Mutating a nanobody against UPF0235 protein W02_18180

The starting design is a nanobody that lays CDR3 along a strand of its target, while CDR1, CDR2 and the framework rest against neighbouring helices and a loop. The target is UPF0235 protein W02_18180 from an unclassified Nitrospira, possibly just one domain of it. Every structure and binding effect here is computed, not measured.

Target: MNHDMIVETEDGAVLRVQVQPRGSRTECVGRQGDALKIRTVSPPVDGMANEELIRFLASALTVPRAAVTIQSGSQSRQKRVKIRGVTAQYIAGRLIPKEREP

Starting nanobody: EVQLVESGGGLVQPGGSLRLSCAASGSISRIISMAWYRQAPGKGRELVAGISDDGKTHYADSVKGRFTISRDNAKNTLYLQMNSLRPEDTAVYYCAFTIVEPGTGSIVLYWGQGTLVTVSS

Predicted starting complex, target first:
């Protein structure tokens, strides 16, 4: 399975995220373009939305918090998030609607 | 809507034990993961233990060997058995469920309101 929003690495994967702030709850709503759209409650200031995002991903992917780091885009709604110890297929299976291969 | 209710917190002496429960109610479709977090005064909320829908668990290093996460799928209930408690375990404990929302298919993180655990002589 080849996902443009998830790139496998030697020790995990990097996920592209589009953050939608000021939501009523923390949720993954699905793909938007080449990113996974994640709604946060926190405003898009520095550490608040980033910590919320990290907690969400760690919980949904069932990995330790230390395994989830924001690789780029800390001050941006568009972020690249590194998740150690998982495959791209694992991330896709838990966070993205299943797609059939052609 | 999903509601999570924690119970089982309280005051306990060092070396003691407590068992926390978290019951989920509401329109529960598919729970993909469950976890316990804790927050001590003046600190951030940290993951204590998690369990995935396939039964795999993980623990913070600080609680390994002392805490056991478990679940009862028939009751949508999460448990945390806490043994050999230490003063540094004092915190408000929160359960968190990651659930596929019925209707929309969104993956939503729900939190309980917390239960206080105090470990003190």
């Amino acid at each position: 399975m080849n996902h443009d929003m998830i790139v496998e690495t030697e020790d995990g994967a990097v996920l592209r995220v589009q953050v939608q702030p000021r939501g009523s709850r923390t949720e993954c709503v699905g793909r938007q373009g080449d990113a996974l759209k994640i709604r946060t409650v926190s405003p898009p200031v520095d550490g608040m939305a980033n910590e919320e995002l990290i907690r969400f991903l760690a919980s949904a992917l069932t990995v330790p918090r230390a395994a989830v780091t924001i690789q780029s885009g800390s001050q941006s709604r568009q972020k690249r998030v590194k998740i150690r110890g998982v495959t791209a297929q694992y991330i896709a299976g838990r966070l993205i609607p299943k797609e059939r291969e052609p | 809507e999903v509601q999570l209710v924690e119970s089982g917190g309280g005051l306990v002496q060092p070396g003691g034990s407590l068992r926390l429960s978290c019951a989920a109610s509401g329109s529960i479709s598919r729970i993909i993961s469950m976890a316990w977090y804790r927050q001590a005064p003046g600190k951030g909320r940290e993951l204590v233990a998690g369990i995935s829908d396939d039964g795999k668990t993980h623990y913070a290093d600080s609680v390994k060997g002392r805490f056991t996460i478990s679940r009862d799928n028939a009751k949508n209930t999460l448990y945390l058995q806490m043994n050999s408690l230490r003063p540094e375990d004092t915190a408000v404990y929160y359960c968190a469920f990651t659930i596929v929302e019925p209707g929309t298919g969104s993956i939503v993180l729900y939190w309980g309101q917390g239960t206080l655990v105090t470990v003190s002589s």

Numbering is sequential along each chain, not by an antibody scheme. Binder I107 and L109 pair their backbones with target C28 and T26, while binder S33 and Y37 hydrogen-bond to target S59. Each trial mutates the template, the best design so far. Mutated residues belong to the nanobody, and their contact partners to the target.

1. Q: CDR1's S33 hydrogen-bonds to the S59 backbone, and CDR3's I107 packs against F56 and L95. Is S33→D with I107→M a predicted improvement?
A: No, it's a large step backward. No reliable pose emerges, so neither mutation can be singled out.

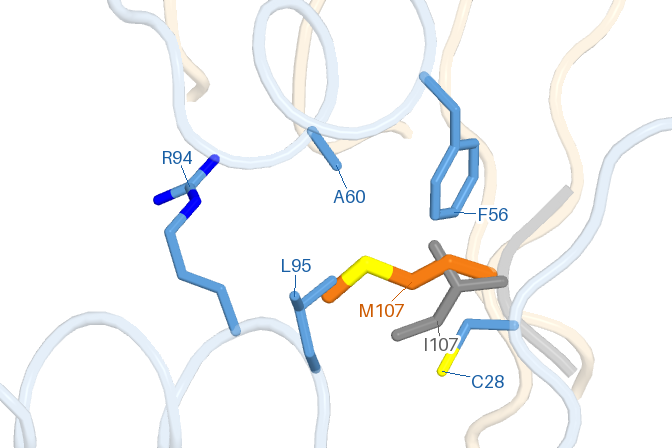
I107→M overlaid on the template's pose near target C28, F56 and L95, with old side chains gray, new ones orange and target residues blue. Only one of the repeated predictions is pictured each time, with dashes for its possible hydrogen bonds; the discussion ignores those that don't recur across predictions.

2. Q: I32's backbone hydrogen-bonds to R94, and S33 bonds to S59. True or false: with I32→L and S33→R, modelled binding weakens.
A: True, greatly. The pose becomes uncertain; arginine may be too bulky for serine's place against the helix.

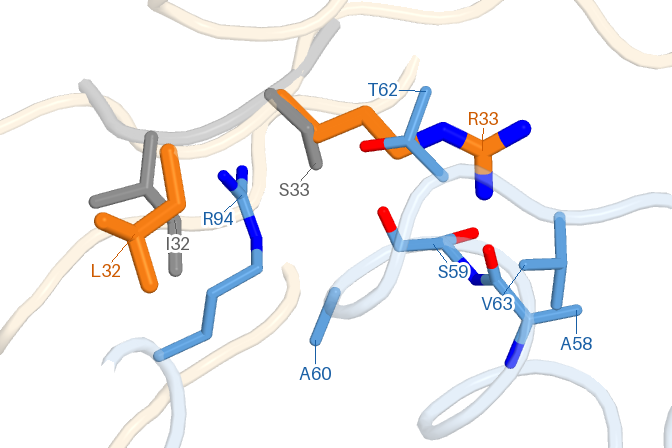
I32→L and S33→R overlaid on the template's pose near target S59, A60 and R94.

3. Q: I32 holds R94 through its backbone, and CDR3's E101 forms a salt bridge with R25. After I32→N and E101→D, is predicted binding more or less avid?
A: More avid, and this becomes the template. N32 adds hydrogen bonds to R94 and the A60 backbone, D101 keeps the bridge, and binder S106 now bonds to E27. The added polar contacts plausibly help.

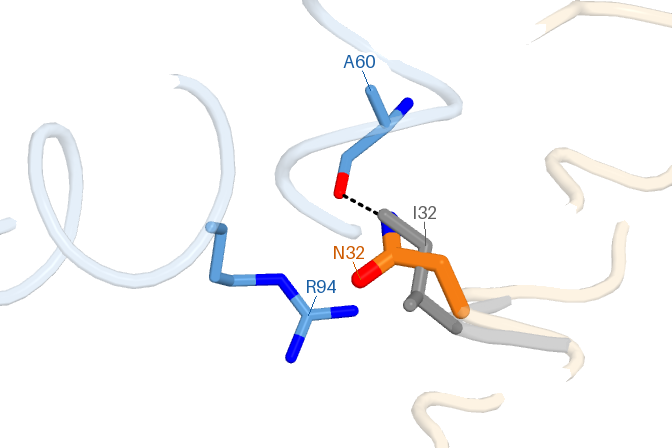
I32→N beside target A60 and R94.

4. Q: CDR2's H58 lies against T62 and P64, CDR3's S106 hydrogen-bonds to E27, and Y110 grazes R25. If I introduce H58→W, S106→A and Y110→E, does predicted binding go down?
A: Yes, it drops. W58 retains only P64, A106 touches E27 and V29, and E110 finds no lasting partner. Lost hydrogen bonds to E27 and the T62 and A60 backbones may be responsible.

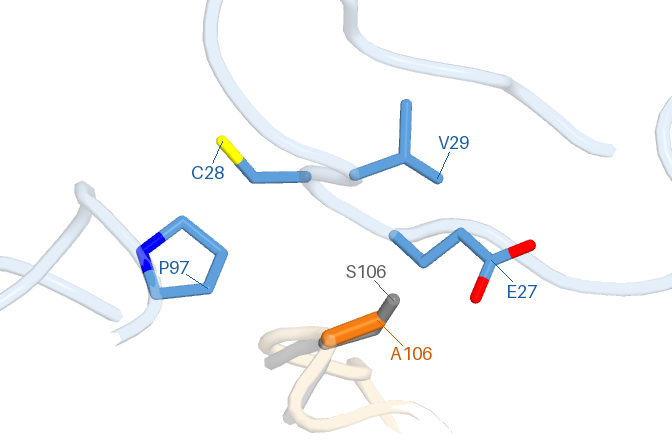
S106→A beside target E27 and V29.

5. Q: S33 bonds to S59, CDR3's T98 rests on S59 and A60, and S106 bonds to E27. Do S33→D, T98→Q and S106→L improve computed binding?
A: No, it falls sharply, with no dependable pose. Two larger polar side chains may crowd the helix, and leucine cannot hydrogen-bond to E27.

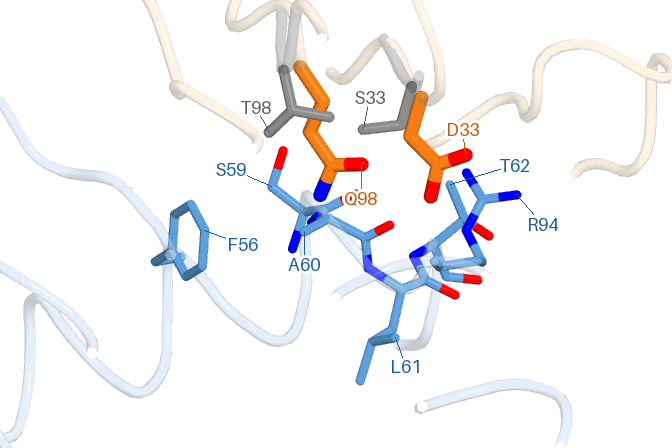
S33→D and T98→Q overlaid on the template's pose near target S59 and A60.

6. Q: S33 bonds to S59, CDR2's S52 brushes T62 and R94, and Y110 brushes R25. True or false: with S33→N, S52→T and Y110→N, predicted binding weakens.
A: True, by a wide margin, and the pose is unresolved. Since the other two positions contribute little contact, suspicion falls on S33→N.

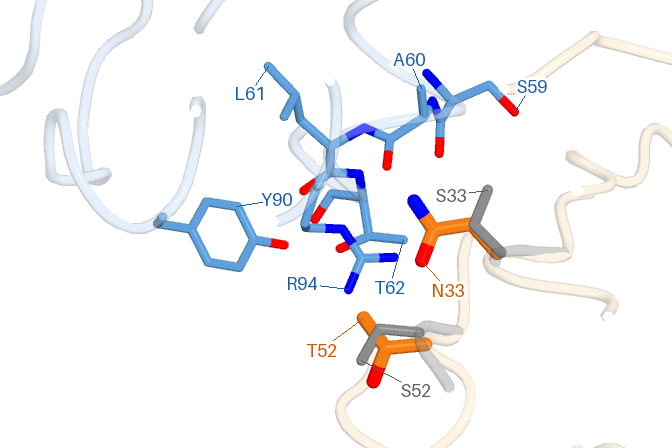
S33→N and S52→T overlaid on the template's pose near target S59, T62 and R94.

7. Q: In CDR3, D101 bridges to R25, I107 contacts C28 and L95, and V108 lies against R25 and E27. After D101→P, I107→G and V108→K, is modelled binding more or less avid?
A: Far less avid, without a trustworthy pose. Proline removes the acid, glycine may loosen the paired strand, and lysine could repel R25.

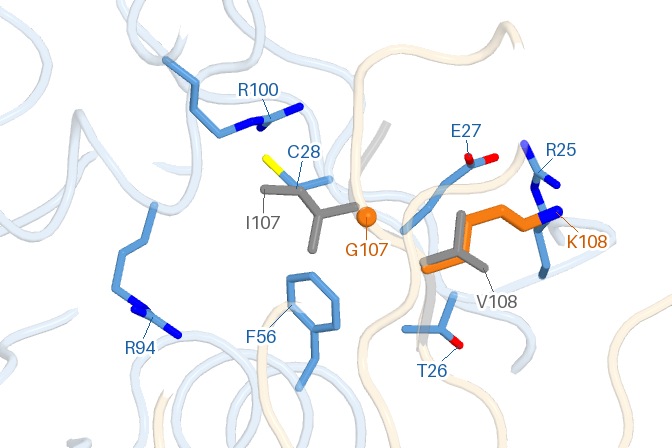
I107→G and V108→K overlaid on the template's pose near target R25, E27 and C28.

8. Q: S33 bonds to the S59 backbone, and I107 contacts C28 and L95. If I introduce S33→D and I107→V, does predicted binding go down?
A: Yes, steeply. V107 keeps both contacts and adds P97. D33 trades S59 for T62 and a salt bridge with R94, while binder N32 loses bonds to A60 and R94. The new bridge apparently cannot repay the disrupted CDR1 network.

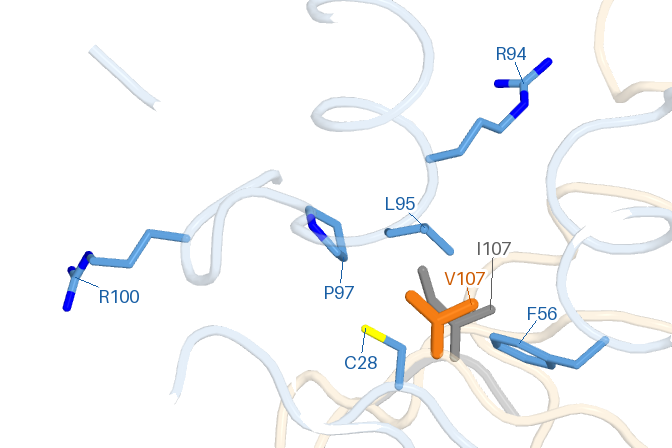
I107→V beside target C28, L95 and P97.

9. Q: S33 and S106 hydrogen-bond to S59 and E27, respectively. Is S33→W with S106→N a predicted improvement?
A: No, it's a major setback, leaving no credible pose. Every replacement of S33 has accompanied a large decline, suggesting a snug serine site, though none was tested alone.

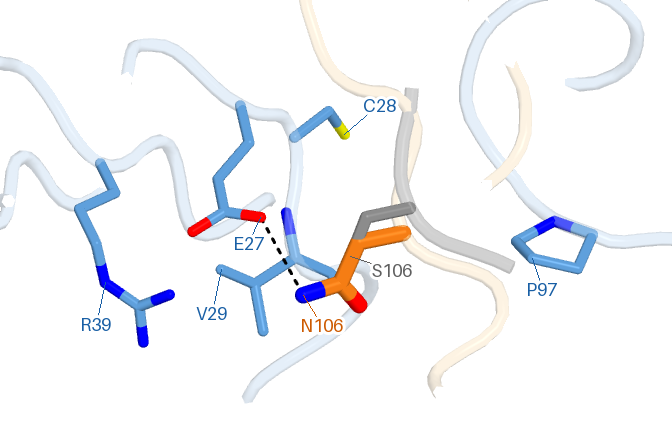
S106→N beside target E27 and V29.

10. Q: N32 bonds to A60 and R94, CDR2's I51 skims T62, and D101 bridges to R25. True or false: with N32→G, I51→R and D101→Y, computed binding weakens.
A: True, severely, and the pose is undetermined. Removing two polar side chains may matter, or arginine may disturb the nanobody's own packing.

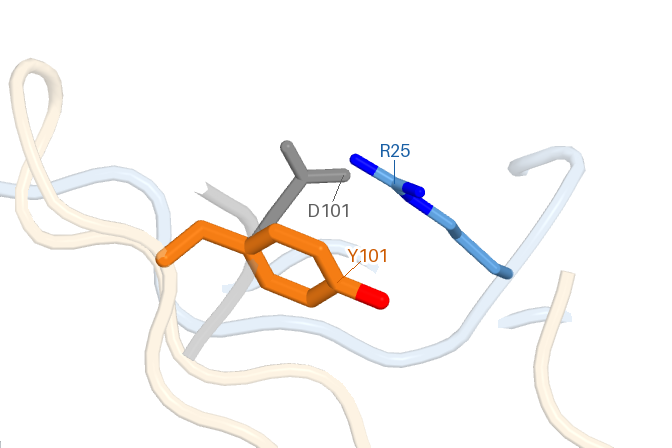
D101→Y overlaid on the template's pose near target R25.

11. Q: CDR2's K56 has no lasting contact, T98 rests on S59 and A60, and S106 bonds to E27. After K56→R, T98→V and S106→R, is predicted binding more or less avid?
A: More avid, so all three enter the template. R56 hydrogen-bonds to Y90, and V98 preserves the helix packing. R106 forms a salt bridge with E27 and lies against V29, despite nearby positive R39. Arginine's reach probably helps, though the credit cannot be divided.

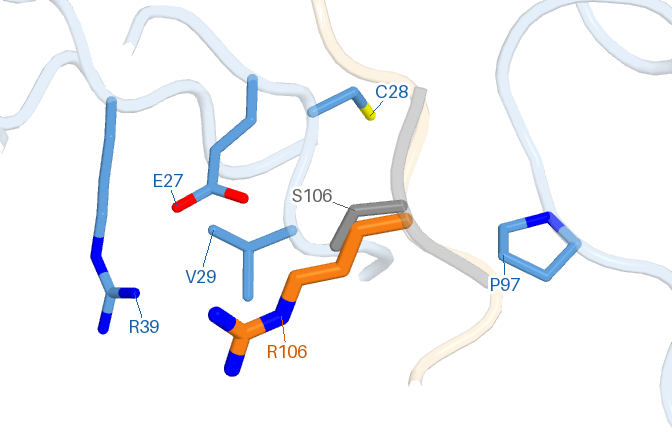
S106→R beside target E27, V29 and R39.

12. Q: In CDR2, G50 grazes T62, S52 packs against it, and D54 grazes R94. If I introduce G50→Y, S52→T and D54→K, does modelled binding go down?
A: Yes, it plunges. Y50 bonds to the T62 backbone and T52 keeps its packing, but K54 finds no partner. Binder Y37 and R56 lose bonds to R55 and Y90. Added bulk may shift this face, and lysine may suit R94 poorly.

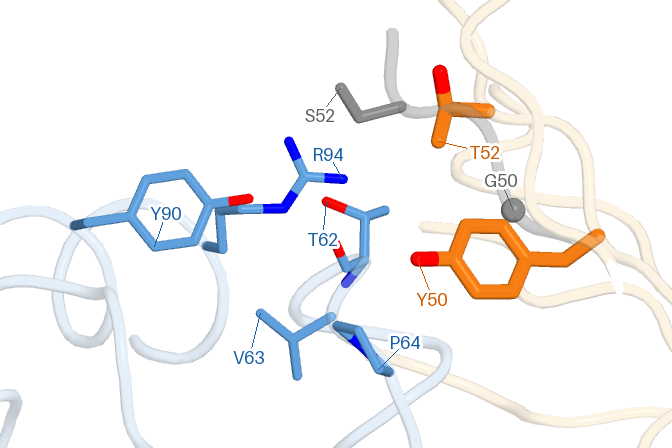
G50→Y and S52→T beside target T62, V63 and P64.

13. Q: R56 bonds to Y90, V98 rests on S59 and A60, and V108 lies against R25 and E27. Do R56→V, V98→I and V108→A improve predicted binding?
A: No, it is much weaker. V56 loses Y90, I98 adds F56, and A108 keeps both partners with less surface. These modest changes don't fully explain the drop.

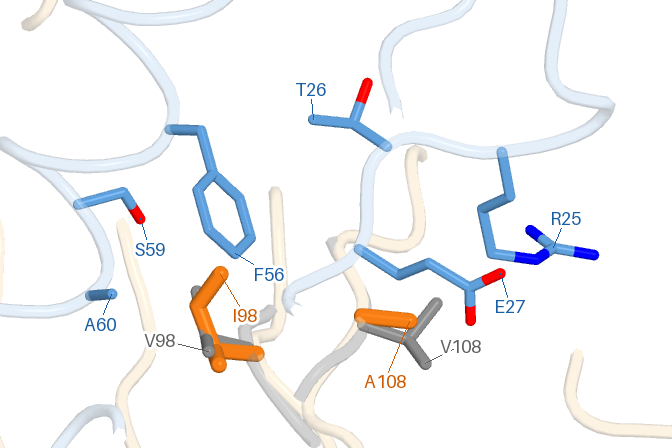
V98→I and V108→A beside target R25, E27, F56 and A60.

14. Q: V98 rests on S59 and A60, R106 bridges to E27, and V108 touches R25 and E27. True or false: with V98→A, R106→K and V108→F, computed binding weakens.
A: True, drastically, and no convincing pose remains. Lysine preserves the charge, so altered side-chain shapes are the likelier cause.

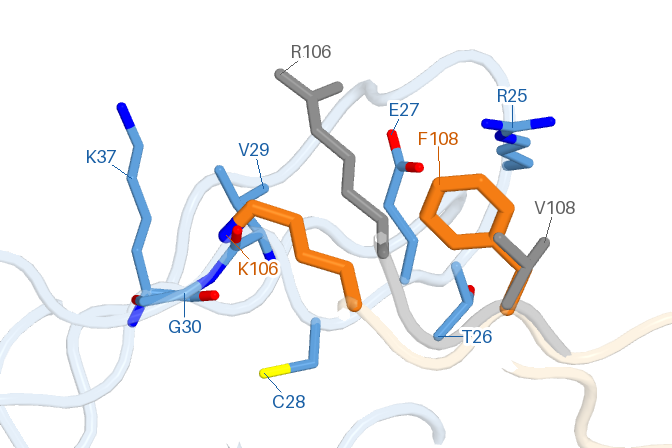
R106→K and V108→F overlaid on the template's pose near target R25, E27 and V29.

15. Q: G50 brushes T62, while CDR2's D53 and CDR3's R106 bridge to R94 and E27. After G50→H, D53→S and R106→G, is predicted binding more or less avid?
A: Much less avid, with the pose in doubt. Removing both charge pairs is a plausible cause, as is crowding at position 50.

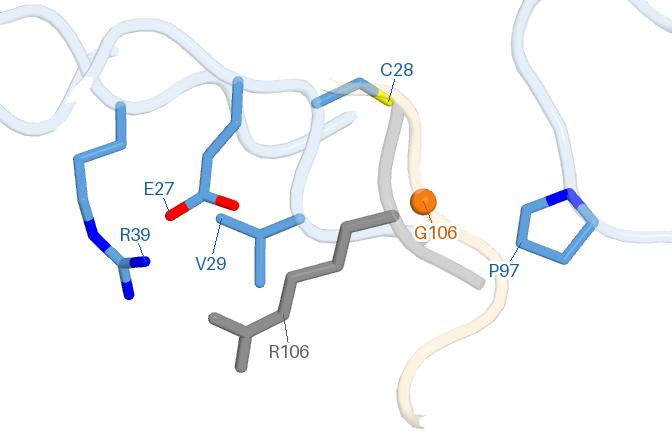
R106→G beside target E27, V29 and R39.

16. Q: N32's backbone bonds to R94, H58 touches V63 and P64, and CDR3's L109 contacts T26 and F56. If I introduce N32→I, H58→N and L109→E, does predicted binding go down?
A: No, it goes up, giving a new template. The restored I32 packs against R94, and N58 against T62 and P64. E109 keeps the T26 backbone bond and F56 packing and adds a salt bridge with R55, despite nearby acidic E52. That bridge may help, as may binder R30's new bond to the G93 backbone.

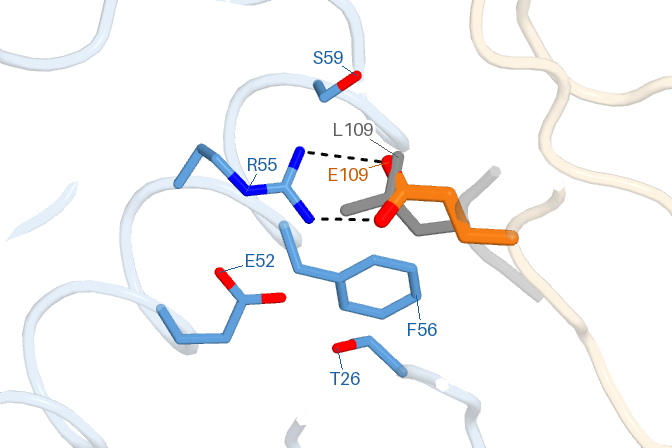
L109→E beside target T26, E52, R55 and F56.

17. Q: In CDR3, T104 grazes R100, V108 lies against R25 and E27, and Y110 grazes R25. Do T104→D, V108→N and Y110→I improve modelled binding?
A: No, it's on par, and the template stays. N108 keeps both partners, D104 only skims R25, and I110 has no steady contact. Small gains and losses elsewhere appear to cancel.

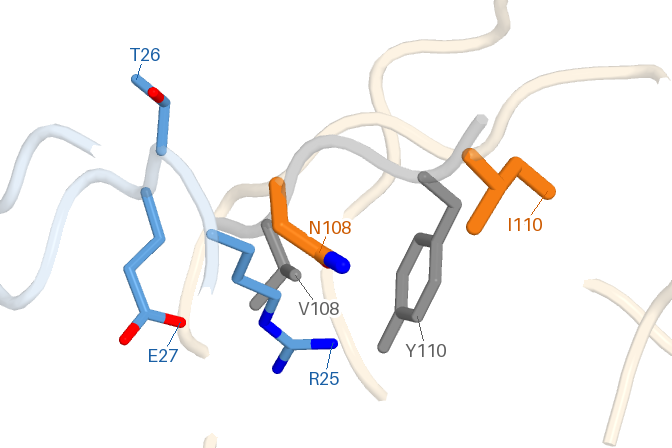
V108→N and Y110→I beside target R25, T26 and E27.

The best design comes from trial 16 and is predicted to bind far better than the start, with a confidently modelled interface. It carries K56→R, H58→N, T98→V, E101→D, S106→R and L109→E.

Final nanobody: EVQLVESGGGLVQPGGSLRLSCAASGSISRIISMAWYRQAPGKGRELVAGISDDGRTNYADSVKGRFTISRDNAKNTLYLQMNSLRPEDTAVYYCAFVIVDPGTGRIVEYWGQGTLVTVSS

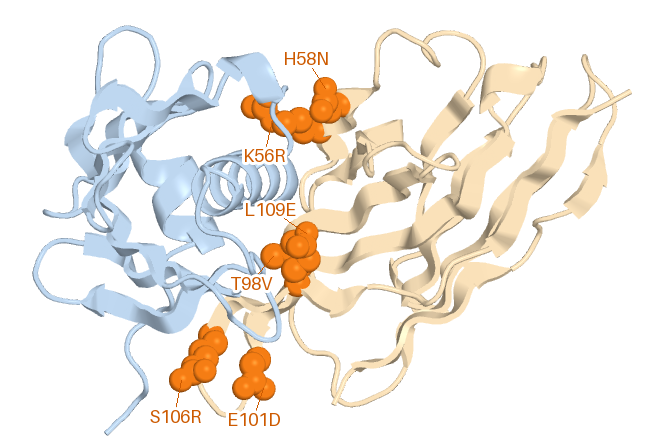
The final complex, with the target pale blue, the binder pale orange and side chains that differ from the start as orange spheres.

The predictions favor a CDR3 whose positions 107 and 109 pair backbones with target C28 and T26. They favor isoleucine at 107 against target L95 and P97, arginine at 106 for target E27, and glutamate at 109 for target R55. Binder 108 accommodates valine or asparagine.

Along the target helix at R55 to A60, the predictions favor binder S33 and Y37 as hydrogen-bond partners and a compact valine at 98. Target R94 suits the acids at binder 53 and 54, with isoleucine or asparagine at 32. Target T62 and P64 are covered by binder S52, R56 and N58.

The predictions argue against replacing binder S33, enlarging G50, stripping the salt bridges, or putting lysine or phenylalanine at 108. Because every trial combines mutations, these preferences for single positions remain inferences.